# Nanobody mutations at the interface with the mical2b bMERB domain

The target was the bMERB domain of [F-actin]-monooxygenase mical2b from Danio rerio.

Target sequence: KSDELKRLHRAQVIQRQLEEVEEKQRSLEEKGVALEKVLRGENGDDGSTDEAALLQTWFKLVLEKNKLSRYESELMIFAQELELEDTQSRLQQDLRRRMATEDCEKSASELVEEQNILVEIMKVVEKRDKLVSLLEEQRLKEKAEDRDLES

Starting nanobody, numbered sequentially: QVQLVESGGALVQPGGSLRLSCAASGFTFSSYSMRWYRQAPGKEREWVAGIGLFKVLKKYEDSVKGRFTISRDDARNTVYLQMNSLKPEDTAVYYCAKDEWYGGELEPAYWGQGTQVTVSS

This is the structural model for those sequences.
Amino acid sequence: KSDELKRLHRAQVIQRQLEEVEEKQRSLEEKGVALEKVLRGENGDDGSTDEAALLQTWFKLVLEKNKLSRYESELMIFAQELELEDTQSRLQQDLRRRMATEDCEKSASELVEEQNILVEIMKVVEKRDKLVSLLEEQRLKEKAEDRDLES
Amino acid sequence: QVQLVESGGALVQPGGSLRLSCAASGFTFSSYSMRWYRQAPGKEREWVAGIGLFKVLKKYEDSVKGRFTISRDDARNTVYLQMNSLKPEDTAVYYCAKDEWYGGELEPAYWGQGTQVTVSS
């Protein structure tokens, strides 16, 4: 079918993935709040809890929360790129339709509208390039952060 | 010329519901993401919700999540905001805007006069 339907399907997948990440983030936050209370000494039972094991669990929760936050950020970039791809496609289609008429047969306002569409297409292309750079920048930052934590 | 005309604002009681509409003209509506903003007295305008071109990519400010629903009708060049379980802190002038859904460095400057929503007893 059309490339538009493929982009719609990708958008639906991204939305489901974002919803899943949000649920996991909520679950981790609940667990983290509960564990933090225990670590701060709100347990009153002398024989109840291995503090070293709890700290290890806490560290794992923090790492998982960071991984989810990074994944969420990537999904948001993918969603915006997908929308810009679709915007560009729709604007190019509109421009091609308008260009089927000779310039001498167009009103002044029609020519201005055509030029505005061209300017918008160029803006969209530039924004798509910036999103690629943003994704690369985030991946380099994450890589540097991971080295620091592992040292 | 880009024009955005908001409507549907009213005085409602806490817990009530409203549906806001925003009629758009002067651009290829189906090619752009749309957003709702609001501005309470004495406060800065804040983002409330956004909807993408695919109508399934929707995002909400945390305080309205689960209560507000954004939607769009490309055949009518209209974006909607269904507001349920309204609270006094939702009192504001609501504006729609033409915008990219994520991370655009350029703020779109196109919005209308807004529509007043007042939630009080």

All structures and effects on binding are a model's presumably reasonable estimates, not measurements.

## The three CDR loops

In trial 1, judged against the starting design, the binder mutations Ser31→Leu/Glu100→Ile diminished predicted binding. Both added hydrophobic side chains, but neither design could be placed reliably on the target, so contacts offered no explanation.

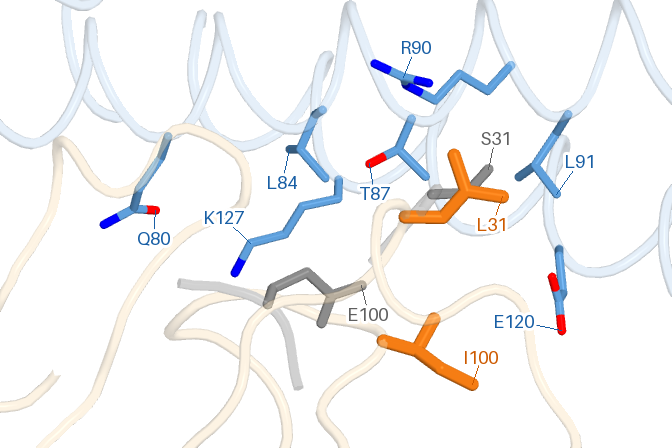
Ser31→Leu/Glu100→Ile near target Thr87 and Lys127, with old side chains gray, new ones orange and target residues blue. Each close-up shows one of several predicted models, with close polar atoms joined by dashes; the discussion ignores those that don't recur across predictions.

In trial 2, Phe54→Ser/Glu100→Arg was detrimental to modelled binding. It removed a CDR2 ring and reversed a CDR3 charge, and the binder's position stayed uncertain.

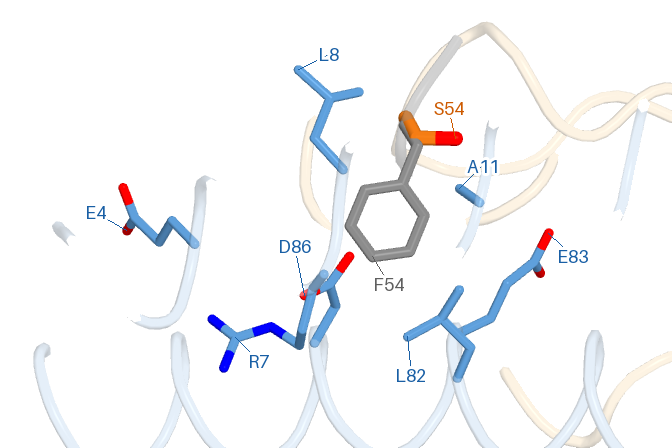
Phe54→Ser near target Leu8, Ala11 and Glu83.

For Gly52→Tyr/Lys59→Ile, in trial 3, computed binding was lower. CDR2 gained bulk and lost a positive charge without finding a dependable fit.

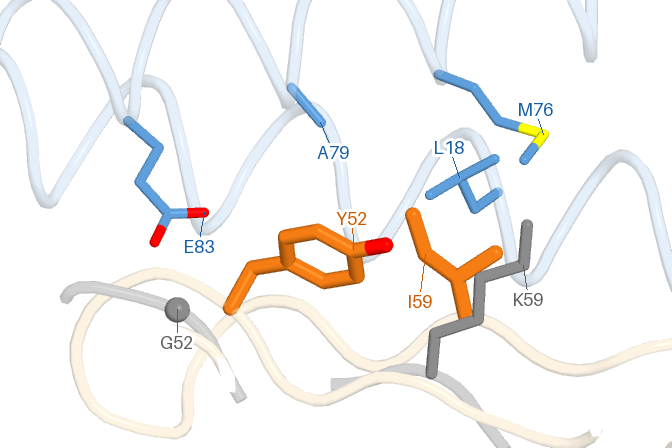
Gly52→Tyr/Lys59→Ile with target Leu18, Met76 and Glu83.

The Asp99→Gly/Glu100→Ala/Tyr102→Phe variant of trial 4 seemed, in the model, to bind less strongly than the running best. Stripping acidic groups and a hydroxyl from CDR3 left the complex unresolved.

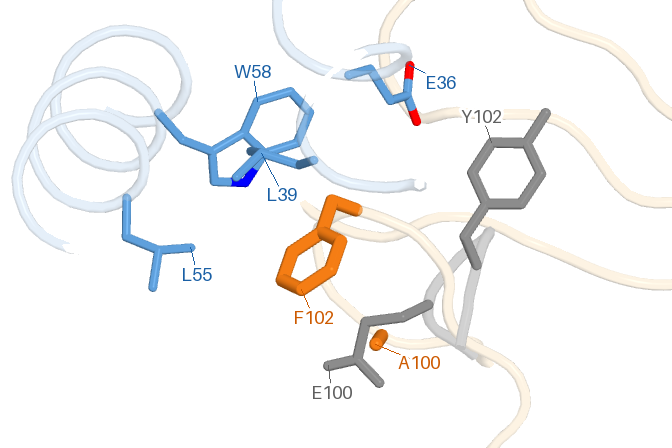
Glu100→Ala/Tyr102→Phe near target Leu39 and Trp58, with the old binder overlaid on the new pose.

Once Glu100→Ala/Tyr102→Phe/Glu105→Thr/Ala109→Asp was in the sequence, in trial 5, expected affinity was lower. This redistribution of CDR3 charge also yielded no trustworthy contacts.

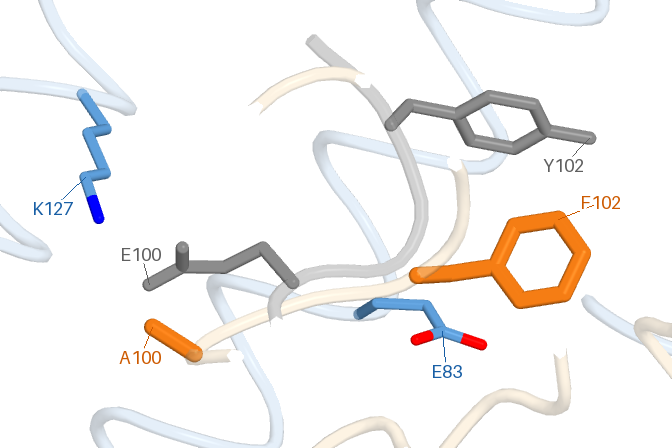
Glu100→Ala/Tyr102→Phe near target Glu83 and Lys127, with the old binder overlaid on the new pose.

In trial 6, Gly52→Arg/Val56→Thr/Trp101→Asn/Gly103→Leu was predicted to make the binder stick less tightly. Replacing glycines may have restricted the loops, but no reliable complex supported that inference.

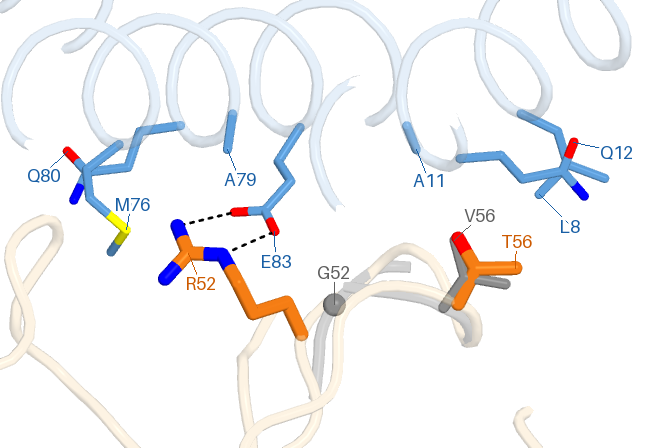
Gly52→Arg/Val56→Thr near target Ala11, Gln12 and Glu83.

In trial 7, judged against the running best, Ser31→Ala/Leu53→Ser/Glu100→Asp greatly improved predicted binding and was carried forward. The binder now took a defined position on the target's helices. Ala31 rested against target Arg90 and made a backbone hydrogen bond to target Thr87, while Ser53 made one to target Glu83. Asp100 formed a salt bridge with target Lys127. Shorter side chains may have let the loops approach closely, although no mutation could be credited alone.

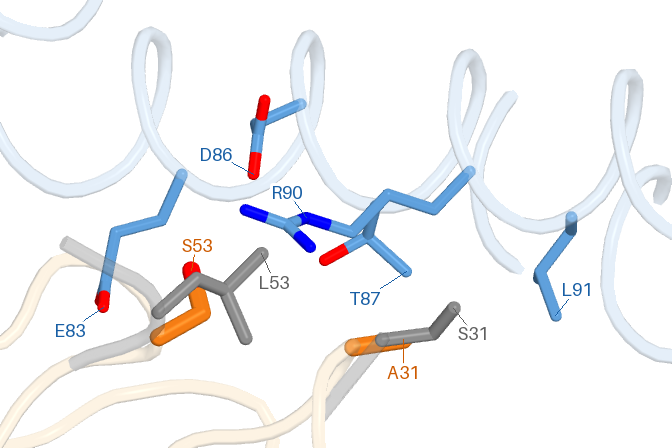
Ser31→Ala/Leu53→Ser with target Glu83, Thr87 and Arg90.

## CDR2 and CDR3 around target Glu83

In trial 8, Ala31→Ser/Phe54→Ser/Tyr102→Phe was roughly neutral for modelled binding and was not retained. Ser31 kept the backbone bond to target Thr87 but no longer packed against Arg90. Ser54 gave up the ring's broad contact with the target, including Leu8, Ala11 and Leu82. Phe102 settled onto target Met76, Ala79, Gln80 and Glu83, possibly offsetting those losses.

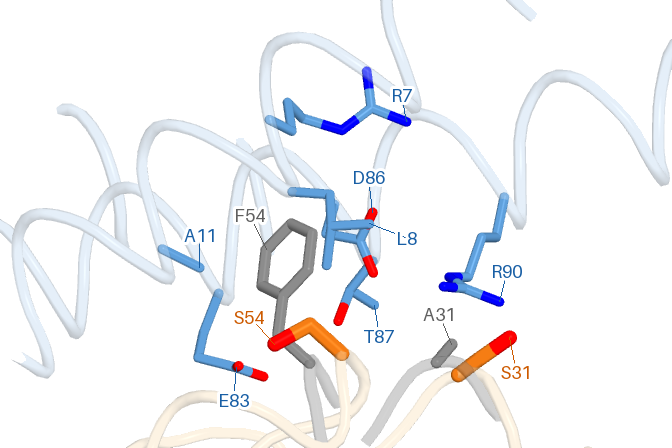
Ala31→Ser/Phe54→Ser with target Leu8, Ala11, Thr87 and Arg90.

For Ser53→Arg/Lys59→Tyr/Trp101→Leu, in trial 9, computed binding was far lower, and the binder lost its defined placement. Previously, Ser53 had bonded to target Glu83, Lys59 had formed salt bridges with target Glu22 and Glu72, and Trp101 had covered target Met76 and Gln80. Removing a positive charge from that acidic patch was one plausible cause.

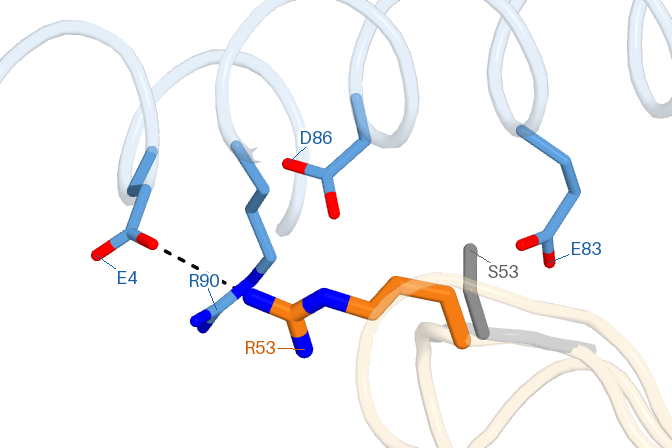
Ser53→Arg near target Glu83, Asp86 and Arg90.

The Leu57→Thr/Tyr102→Ile variant of trial 10 probably bound less strongly than the running best, according to the model. Leu57 had packed against target Ala11 and Glu83, whereas the smaller, more polar threonine only grazed the surface. Ile102 found target Lys123, but binder Val56 lost contact with target Ala11 and Gln12, suggesting a loosened CDR2.

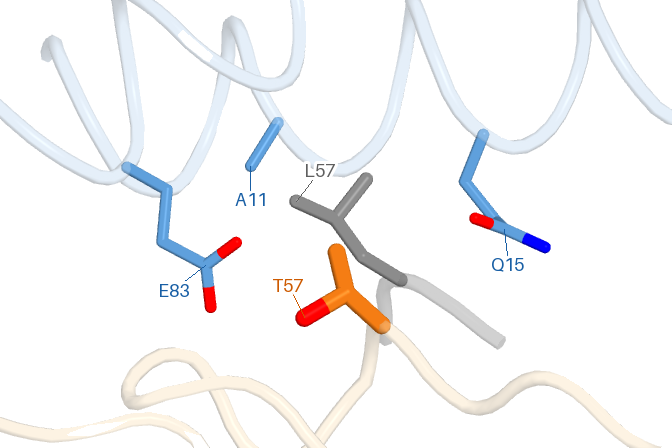
Leu57→Thr with target Ala11, Gln15 and Glu83.

Once Phe54→Asn/Asp99→Gly/Glu105→Thr/Ala109→Asp was introduced in trial 11, expected affinity was higher, and this variant became the running best. None of the new residues made firm contact, and both the Phe54 packing and the Asp100 salt bridge disappeared. Elsewhere, Ser30 gained a backbone hydrogen bond to target Arg90, Tyr32 met target Thr87, and Leu57 reached target Ala79. The benefit may therefore have been indirect, through reseating of the loops.

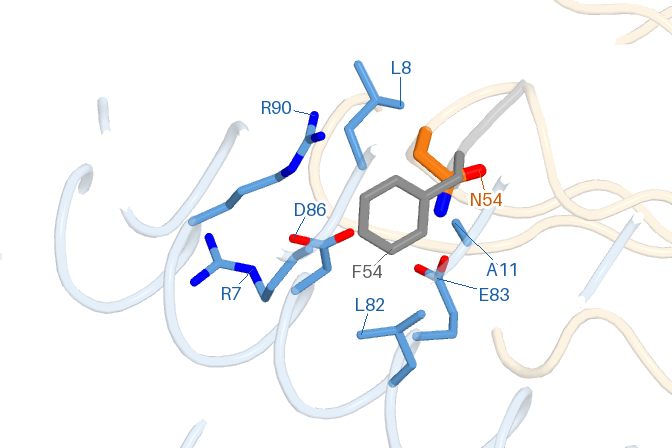
Phe54→Asn near target Leu8, Ala11 and Asp86.

In trial 12, Ser53→Leu/Asp100→Val/Leu106→Ile was predicted to leave the binder sticking much as before, and was not kept. Leu53 preserved the backbone bond to target Glu83 and added packing along that helix, Val100 met target Leu84, and position 106 stayed peripheral. Binder Lys59, however, lost its hold on target Glu22 and Met76, perhaps cancelling the gains.

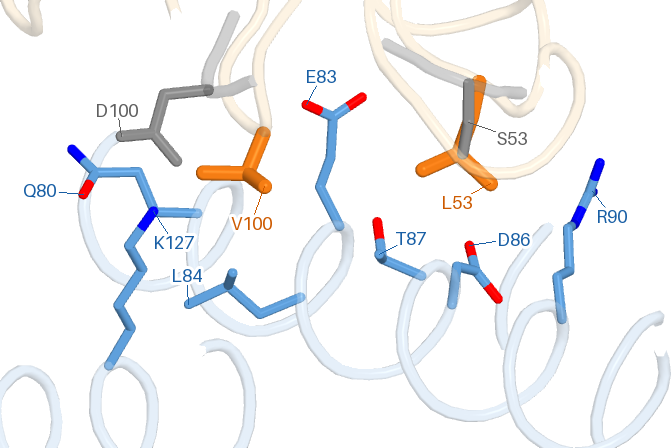
Ser53→Leu/Asp100→Val with target Glu83, Leu84 and Lys127.

## CDR3 between target Met76 and Lys127

In trial 13, judged against the running best, Ala31→Ser/Ser53→Gly/Asp100→Arg/Tyr102→Phe greatly diminished predicted binding. Arg100 formed a salt bridge with target Glu120 but sat near target Lys123 and Lys127, where repulsion was likely. Gly53 lost the hydrogen bonds to target Glu83, and Ser31 lost the packing against target Leu91. The binder shifted, also breaking the bond from its Thr28 to target Asp94.

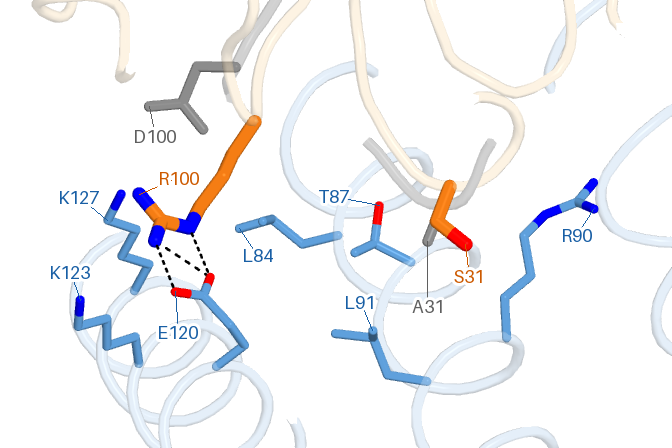
Ala31→Ser/Asp100→Arg with target Thr87, Glu120, Lys123 and Lys127.

In trial 14, Ser53→Asn/Trp101→Gly was about neutral for modelled binding and was not adopted. Gly101 surrendered the tryptophan's packing against target Leu18, Met76, Ala79 and Glu83. In apparent compensation, Asn53 hydrogen-bonded with target Glu83, Thr87 and Arg90, and Asp100 regained its salt bridge to target Lys127.

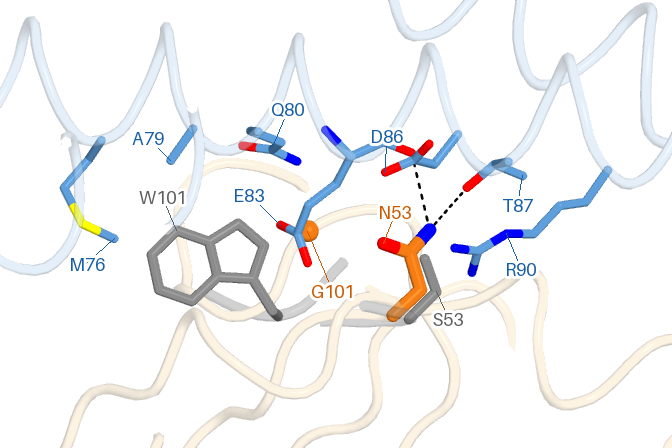
Ser53→Asn/Trp101→Gly with target Met76, Glu83 and Thr87.

For Trp101→Gly/Leu106→Gly, in trial 15, computed binding was higher, and both mutations were carried forward. The tryptophan's packing was again lost, while Leu106 had only brushed the target. Asp100 paired with target Lys127 and Tyr102 extended onto target Ala79, although binder Lys98 lost a salt bridge to target Glu120. A less bulky, more flexible CDR3 may have positioned its remaining side chains better; neither glycine was tested alone.

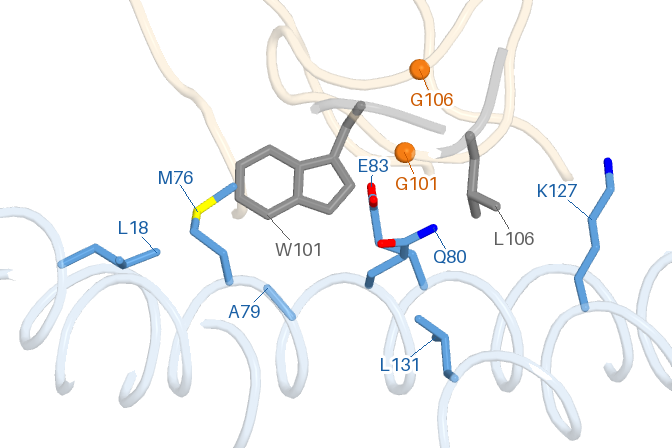
Trp101→Gly/Leu106→Gly near target Met76, Ala79 and Lys127.

The Ala31→Ser/Asp100→Arg/Tyr102→Phe/Gly106→Pro variant of trial 16 seemed, in the model, to bind less strongly than the running best. Arg100 replaced the salt bridge to target Lys127 with a presumably unfavorable meeting of positive charges. Ser31 and Phe102 lacked their predecessors' backbone bonds to target Thr87 and Glu83, respectively, and Pro106 made little contact.

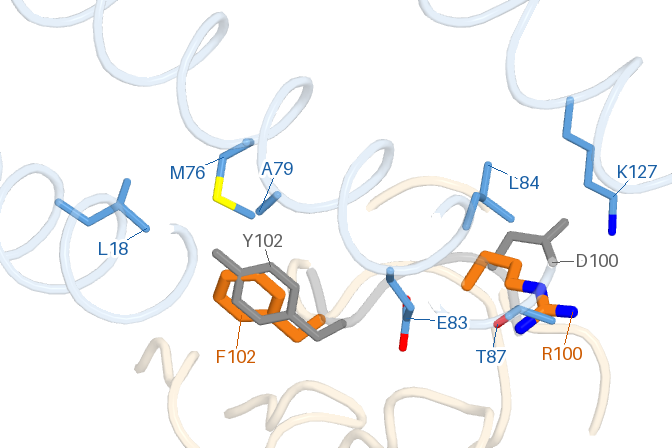
Asp100→Arg/Tyr102→Phe with target Met76, Leu84 and Lys127.

## CDR1 at target Leu91 and CDR2 at target Ala11

Once Thr28→Phe/Ser30→Asp/Ala31→Thr/Val56→Leu was in place, in trial 17, expected affinity was probably lower. Phe28 left target Leu91 and Asp94 for the area around target Ile117, forfeiting the threonine's hydrogen bond. Asp30 gained a backbone bond to target Arg90, but Thr31 stopped packing against that residue, and Leu56 lost target Ala11. Binder Tyr32 also left target Thr87 and Leu91, suggesting that added bulk disturbed CDR1.

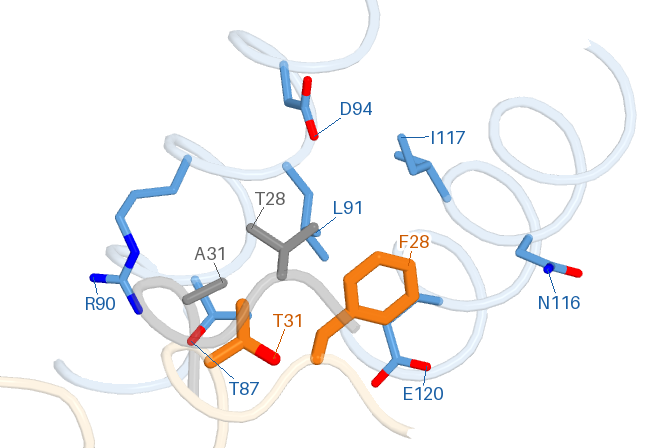
Thr28→Phe/Ala31→Thr with target Leu91, Asp94 and Ile117.

In trial 18, Gly52→Asn/Leu57→Asp/Tyr102→Lys was predicted to make the binder stick far less tightly. Leu57 had lain against target Ala11, Ile14 and Ala79, and Tyr102 against target Met76 and Ala79. Their replacements and Asn52 made only glancing contact, and the binder shifted. Charged groups probably suited this largely nonpolar patch poorly, since burying them costs favorable interactions with water.

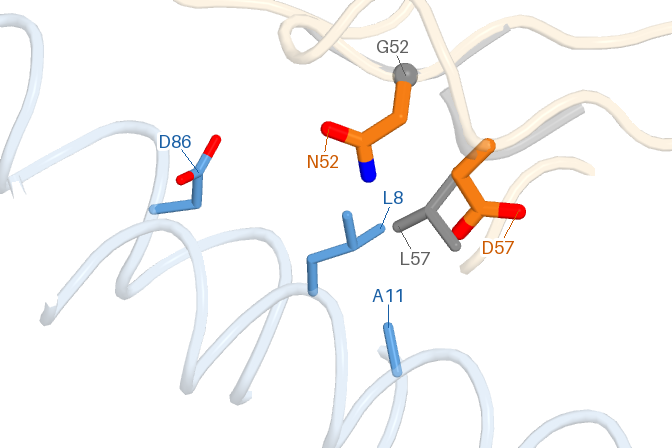
Gly52→Asn/Leu57→Asp near target Leu8, Ala11 and Asp86, with the old binder overlaid on the new pose.

In trial 19, judged against the running best, Ser53→Asn/Asn54→Ser/Leu57→Phe/Glu107→Asp probably diminished predicted binding. Asn53 and Ser54 added hydrogen bonds to target Glu83, Phe57 kept the leucine's contacts and reached target Leu82, and Asp107 stayed clear of the interface. Losses elsewhere may have outweighed these gains: Tyr32 no longer packed against target Thr87 and Leu91, nor Asp100 against target Lys127.

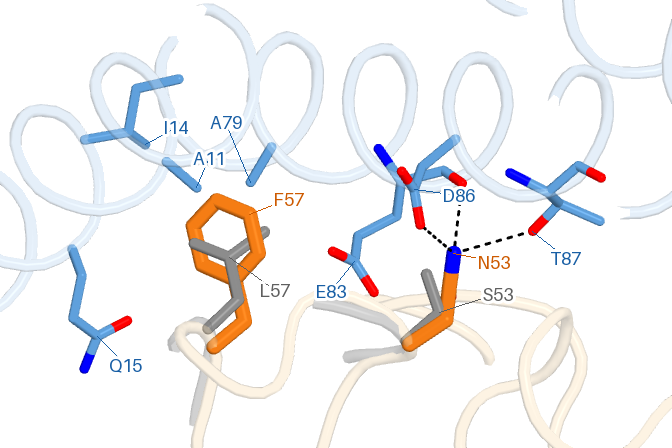
Ser53→Asn/Leu57→Phe with target Ala11, Ile14, Glu83 and Thr87.

## The whole interface

The best design came from trial 15 and was predicted to bind far better than the start, with a confidently modelled interface. It carried Ser31→Ala/Leu53→Ser/Phe54→Asn/Asp99→Gly/Glu100→Asp/Trp101→Gly/Glu105→Thr/Leu106→Gly/Ala109→Asp.

Final sequence: QVQLVESGGALVQPGGSLRLSCAASGFTFSAYSMRWYRQAPGKEREWVAGIGSNKVLKKYEDSVKGRFTISRDDARNTVYLQMNSLKPEDTAVYYCAKGDGYGGTGEPDYWGQGTQVTVSS

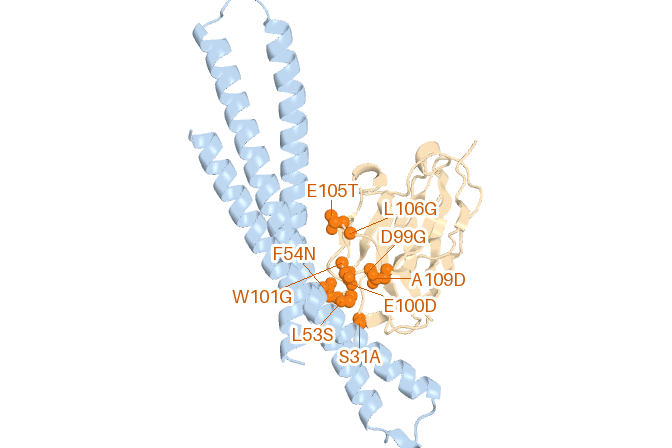
The final complex, with the target pale blue, the binder pale orange and side chains that differ from the start as orange spheres.

Because mutations always came in groups, preferences at single positions remained inferences. In CDR1, the predictions favored a hydrogen-bonding Thr28 at target Asp94, with a small Ala31 and an aromatic Tyr32 against target Thr87 and Leu91. In CDR2, they favored hydrophobic Val56 and Leu57 around target Ala11, a backbone bond from Lys58 to target Gln15, and a positive Lys59 at target Glu22 and Glu72, supported by framework Lys65. In CDR3, they favored an acidic Asp100 facing target Lys127, an aromatic residue at 102 over target Met76 and Ala79, and glycines together at 101 and 106.

Binder position 53 tolerated serine, leucine or asparagine in suitable combinations, and position 54 needed no ring. The predictions disfavored combinations with arginine at 100, charges at 57 and 102, loss of Lys59 or a bulkier CDR1, as well as extra contacts in one loop gained at the expense of the others.